Side-chain requirements of an antibody Fv against a BlaI/MecI/CopY family regulator

The surface that the binder covers combines an exposed strand, the loops near it and parts of neighbouring helices. It belongs to a BlaI/MecI/CopY family transcriptional regulator from Floccifex porci, and the sequence used may represent only one domain of that protein. All structures and changes in binding described here come from computation, with no experimental measurement.

Target sequence: MKPLTKKESEVMNILWKEHPLSASQIQKRYSELSIYSIQQLIQRLMDTGFIKVECIDYSGKKLSRFFAPNVSLPEYIEYIIGKETKNYKDTAFFLVEKMESKETLEELEKLVQKRKKELEEK

Starting Fv: VH: EVQLVESGGGLVQPGGSLRLSCAASGFTLSTYEMHWVRKAPGKGLEWVARIIPQPGSTRYADSVKGRFTISADTSKNTAYLQMNSLRAEDTAVYYCSRVEINPDDHLSYWGQGTLVTVSS VL: DIQMTQSPSSLSASVGDRVTITCRASQDTKALLAWYQEKPGKAPKLLIYSDTTLQSGVPSRFSGSRSGTDFTLTISSLQPEDFATYYCQQHYNNLYTFGQGTKVEIK

Heavy- and light-chain positions carry the prefixes H: and L: and are numbered sequentially along each chain; target residues have no prefix. At the start, CDR-H2 lies against M1, N70, V71, E75 and Y79, CDR-H3 reaches M46, and the light chain follows the strand from K52 to D57. Each candidate is compared with the parent sequence, meaning the best design up to that point.

Versus the parent sequence, a candidate with T to S at position H:58 and A to T at position L:31 is predicted to bind far worse. H:58 keeps its backbone hydrogen bond to E75, and L:31 in CDR-L1 still only grazes E54 and C55. Elsewhere, H:R50 loses a hydrogen bond to N70. That loss may contribute, but the local contacts do not show which mutation is responsible.

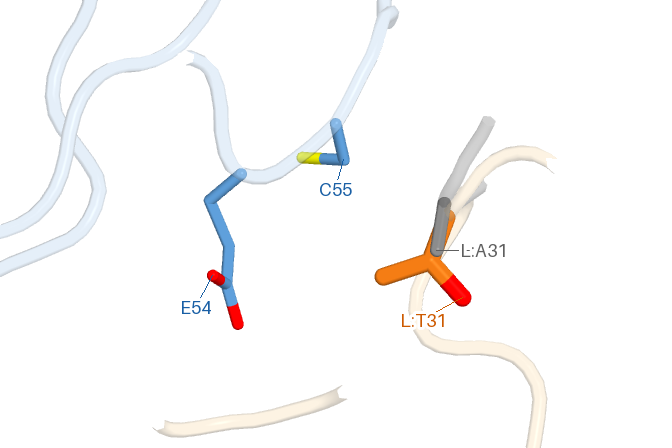
A to T at position L:31 beside E54 and C55, with the old side chain gray, the new one orange and target residues blue. Each close-up shows one of several predicted models, with close polar atoms joined by dashes; the text follows the consensus of the predictions, so the two can differ.

The predicted effect of P to I at position H:55 is improved target engagement. Proline packs against M1, V71 and Y79, whereas isoleucine packs against F50, V71 and Y79. A branched aliphatic side chain plausibly fills this hydrophobic patch better than the compact ring. H:R59 also gains a hydrogen bond to the N70 backbone, while H:Q54 loses its bond to the M1 backbone. This candidate becomes the parent sequence.

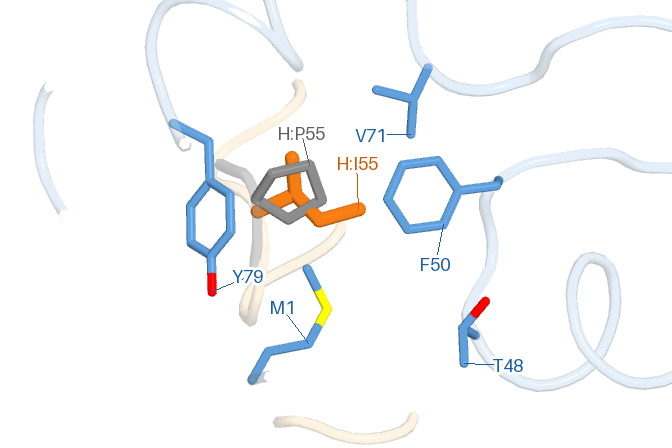
P to I at position H:55 among M1, T48, F50, V71 and Y79.

Checked in silico, A to G at position L:31 looks like a large downgrade. The alanine has only marginal contact with E54 and C55, yet the glycine variant cannot be placed reliably on the target. Contacts do not explain so large an effect; one possibility is that glycine loosens the loop presenting L:K30 and L:L32 to the strand.

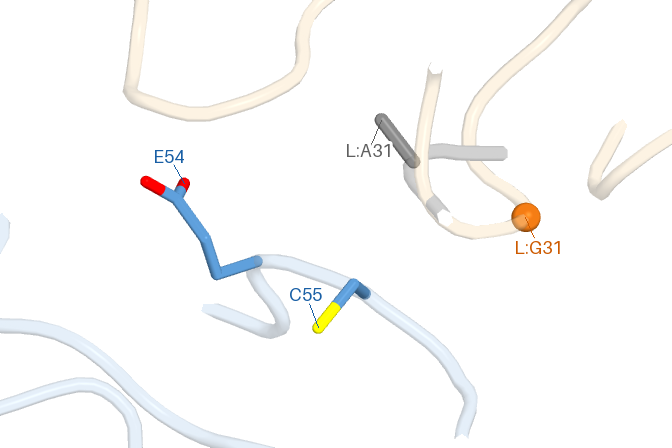
A to G at position L:31 near E54 and C55, overlaid on the parent pose.

If P to T at position H:103 and H to D at position L:91 are applied, binding is predicted to fall sharply. In the parent, the CDR-H3 proline skims M46, V53 and R65, and the CDR-L3 histidine packs against K52. The candidate has no dependable pose. Aspartate might seem a natural partner for lysine, but it gives up the ring's packing surface and sits near E54. The share of each mutation is unresolved.

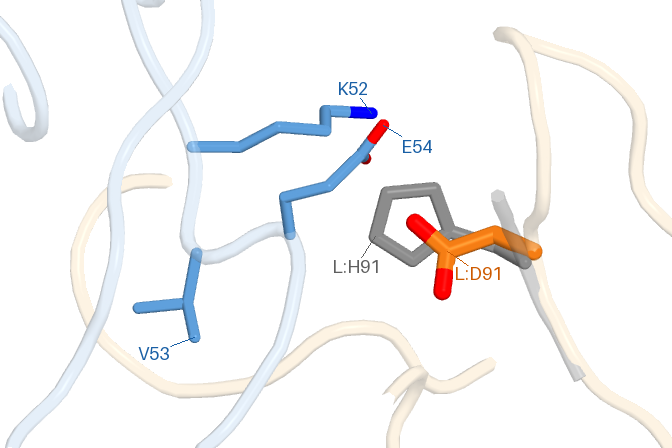
H to D at position L:91 with K52, V53 and E54, overlaid on the parent pose.

One would expect the candidate with K to M at position L:30 and H to Q at position L:91 to bind much more weakly than its parent. L:K30 packs against C55 and D57 and pairs backbone to backbone with I56. Methionine retains its length but removes a positive charge near D57, while glutamine removes the ring against K52. Either loss could matter, and no credible complex emerges to distinguish them.

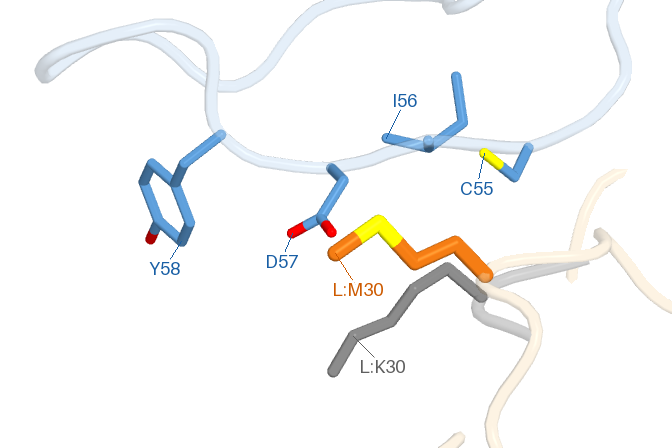
K to M at position L:30 beside C55, I56, D57 and Y58, overlaid on the parent pose.

Relative to the parent sequence, I to H at position H:101 together with P to S at position H:103 is predicted to bind better. H:101 gives up its packing on M46 and makes no persistent contact, while the serine takes over at M46. H:N102 gains a hydrogen bond to the D47 backbone, and the backbones of H:N102 and H:D104 now bond to K52. Removing proline may let CDR-H3 settle closer, although neither mutation is tested alone. Both are carried forward in the new parent.

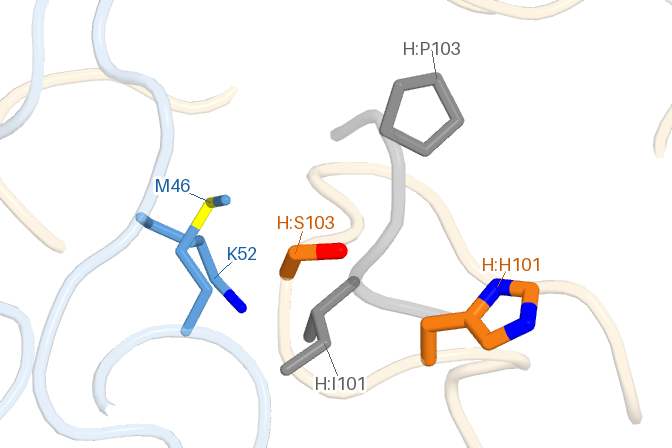
I to H at position H:101 and P to S at position H:103 near M46 and K52, with the earlier binder overlaid on the new pose.

With I to Y at position H:55 and H to D at position L:91, computed target engagement is greatly reduced. The parent's isoleucine nests among M1, F50, V71 and Y79, where tyrosine may be too bulky. However, the aspartate again replaces the histidine packed on K52 and could account for the decline itself. The candidate adopts no reliable pose.

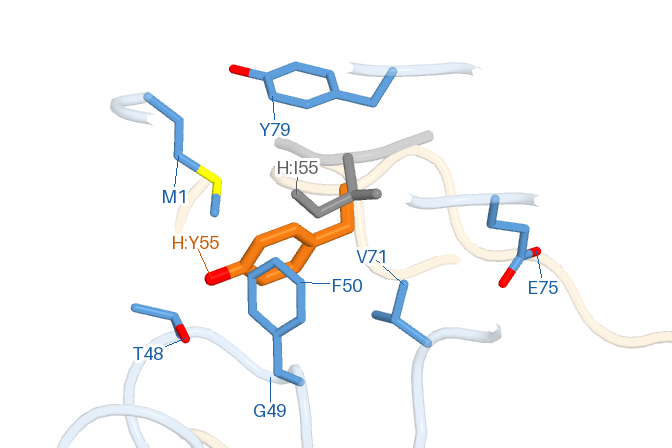
I to Y at position H:55 near M1, F50, V71 and Y79, overlaid on the parent pose.

In silico, Q to D at position H:54 with T to E at position L:29 appears to be a severe step down. The glutamine packs against M1 and the threonine just brushes C55; with the replacements, the binder's placement is uncertain. Both add negative charge facing a site that already includes D47, E54, D57 and E75, so repulsion is a reasonable but unproven explanation.

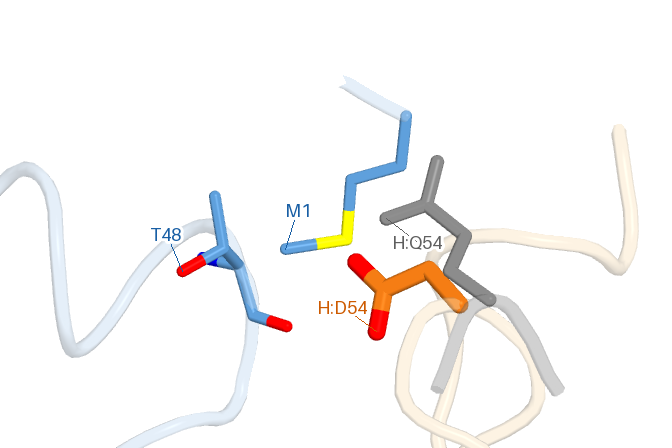
Q to D at position H:54 near M1 and T48, overlaid on the parent pose.

If the binder receives R to F at position H:50 and S to R at position H:57, binding is expected to drop steeply. H:R50 hydrogen-bonds to the side chain and backbone of N70, which phenylalanine cannot do. H:S57 fits against V71 and bonds to E75; arginine complements that glutamate in charge but may lack room. No trustworthy pose is obtained.

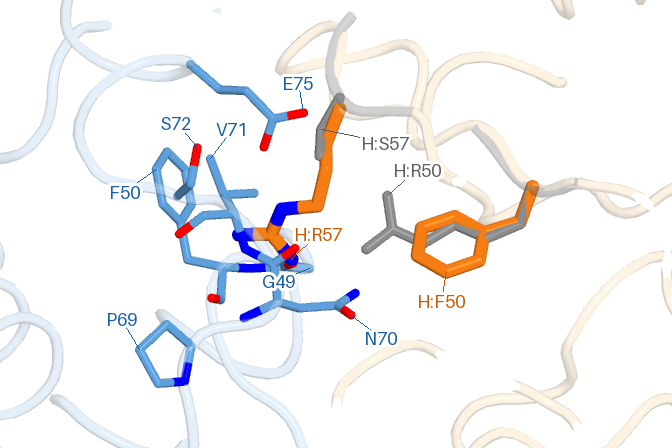
R to F at position H:50 and S to R at position H:57 around N70, V71 and E75, overlaid on the parent pose.

The candidate with I to R at position H:55 and K to H at position L:30 would be expected to hold the target far more weakly. Arginine brings charge to the hydrophobic patch around F50 and V71, and histidine shortens the side chain lying along C55 and D57. Both are plausible liabilities, but the model settles on no clear complex and their effects cannot be separated.

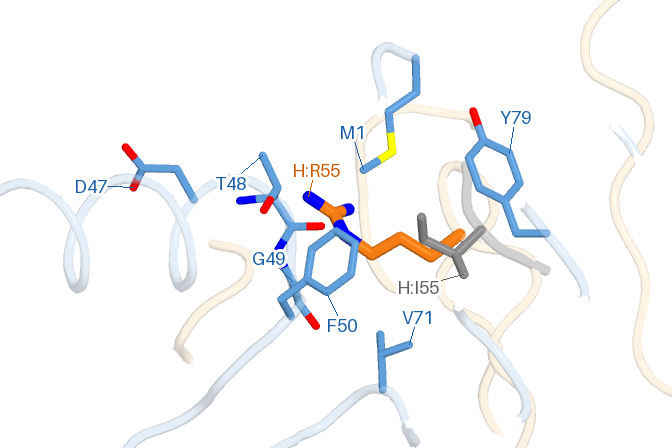
I to R at position H:55 near M1, F50, V71 and Y79, overlaid on the parent pose.

Against the parent sequence, L to S at position L:32 is predicted to bind worse. Leucine packs on I56, whereas serine hardly reaches it, and H:I52 also loses its packing on N70. This single mutation suggests that I56 needs a nonpolar partner of adequate size.

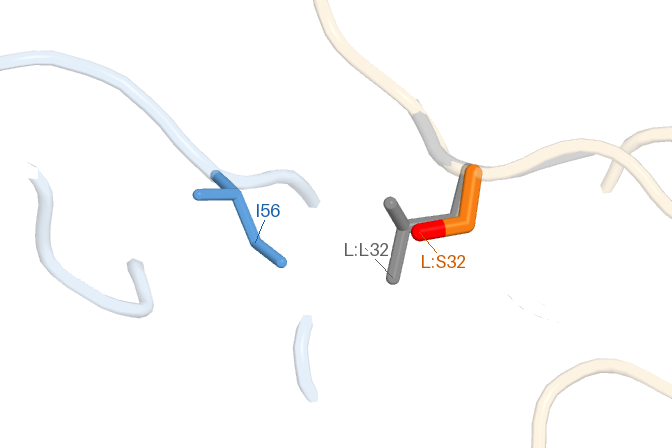
L to S at position L:32 beside I56.

Predicted target engagement after T to S at position L:29 is comparable to that of the parent. Both residues make only glancing contact with C55, so the threonine methyl group appears dispensable. The parent is retained.

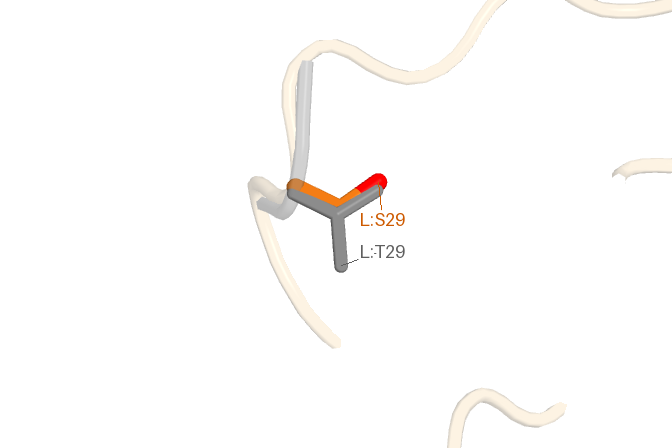
T to S at position L:29, with no target residue close enough to be drawn.

Evaluated computationally, Y to L at position L:96 looks essentially neutral. This CDR-L3 tyrosine lies at the fringe of K52, and leucine has no consistent target contact. The ring evidently contributes little, and the parent stays unchanged.

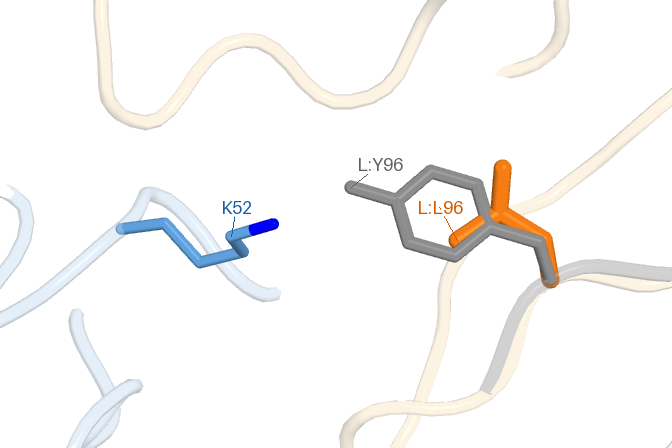
Y to L at position L:96 near K52.

If R to L at position H:50 and R to K at position H:59 are introduced, predicted binding goes down markedly. Both arginines hydrogen-bond to the N70 backbone; H:R50 also bonds to its side chain, and H:R59 forms a salt bridge with E75. Leucine offers no side-chain donor, and lysine keeps the charge without the broad guanidinium group. The pose becomes unreliable, consistent with a need for this polar network.

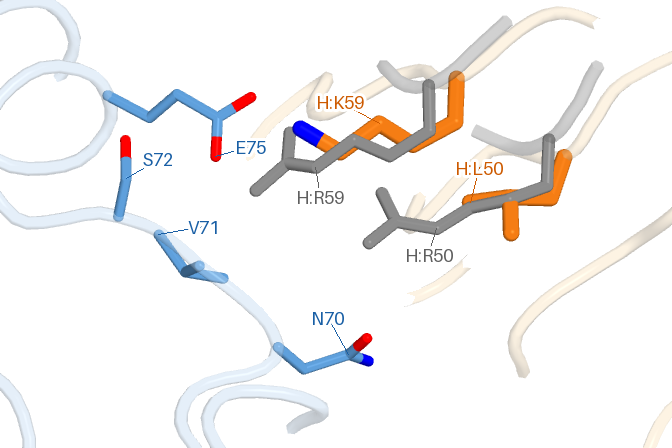
R to L at position H:50 and R to K at position H:59 around N70, V71, S72 and E75.

One would expect I to E at position H:52 with N to G at position H:102 to give a much weaker binder. Glutamate puts a charge where isoleucine packs on N70. Glycine removes the side chain of an asparagine that bonds to the D47 backbone and packs on G49, and it may also loosen the backbone that meets K52. No well-defined complex results, and either mutation could be the cause.

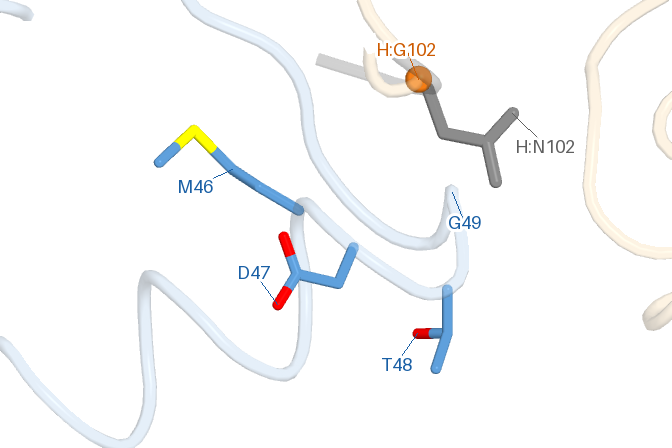
N to G at position H:102 beside M46, D47, T48 and G49, overlaid on the parent pose.

Compared with the parent sequence, I to T at position H:55 plus Y to E at position L:96 is predicted to bind far worse. The binder adopts a different pose: the threonine leaves the hydrophobic patch to pack on E32, L33 and S34 and bond to the E32 backbone, while the glutamate, replacing a tyrosine that grazed K52, forms a salt bridge with K6. These new polar contacts apparently do not compensate for the original interface.

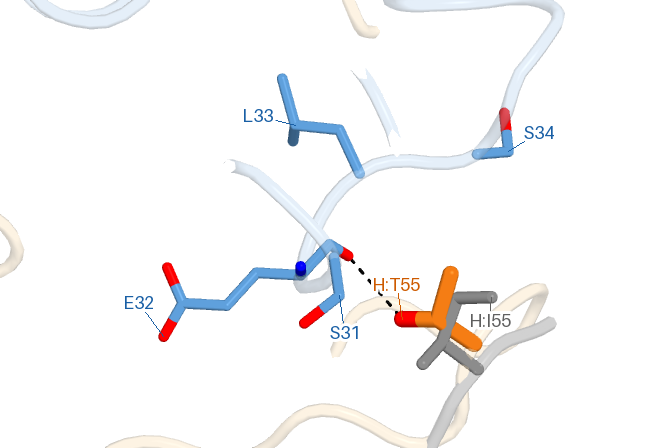
I to T at position H:55 beside S31, E32, L33 and S34, with the earlier binder overlaid on the new pose.

The modelled effect of Y to F at position L:92 is to leave target engagement about the same. Either ring packs against E54, which suggests that the hydroxyl is unnecessary. The mutation is not carried forward.

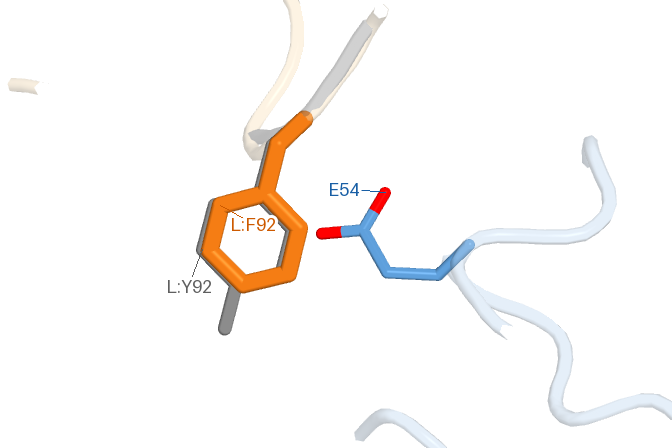
Y to F at position L:92 against E54.

The best design overall carries P to I at position H:55, I to H at position H:101 and P to S at position H:103. It is predicted to bind far better than the starting Fv, through a confidently modelled interface that also includes a salt bridge from H:E33 to K52 and a hydrogen bond from L:N94 to the P69 backbone.

Final Fv: VH: EVQLVESGGGLVQPGGSLRLSCAASGFTLSTYEMHWVRKAPGKGLEWVARIIPQIGSTRYADSVKGRFTISADTSKNTAYLQMNSLRAEDTAVYYCSRVEHNSDDHLSYWGQGTLVTVSS VL: DIQMTQSPSSLSASVGDRVTITCRASQDTKALLAWYQEKPGKAPKLLIYSDTTLQSGVPSRFSGSRSGTDFTLTISSLQPEDFATYYCQQHYNNLYTFGQGTKVEIK

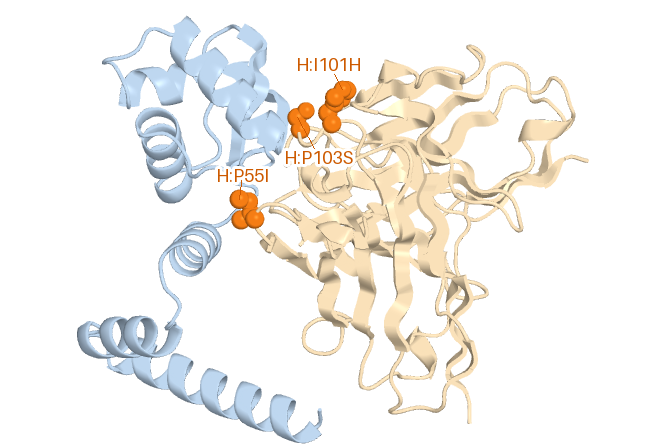
The whole final complex, with the target pale blue, the binder pale orange and side chains that differ from the start as orange spheres.

For this target, the predictions favor a branched hydrophobic residue at H:55 against M1, F50, V71 and Y79, beside a polar network in which H:E33, H:R50, H:S57 and H:R59 engage N70 and E75. In CDR-H3, they favor histidine at H:101 together with serine at H:103, leaving H:N102 and H:D104 to engage D47 and K52. Along the strand, they favor leucine at L:32 against I56 and an aromatic ring at L:92 against E54, with L:K30 and L:H91 retained. The peripheral positions L:29 and L:96 tolerate serine and leucine respectively.

The clearest mutations to avoid are glycine at L:31 and serine at L:32, each unfavorable on its own. The predictions also weigh against added acidic residues, nonpolar replacements for H:R50, and tyrosine, arginine or threonine at H:55, although these cautions rest on paired mutations and are less certain.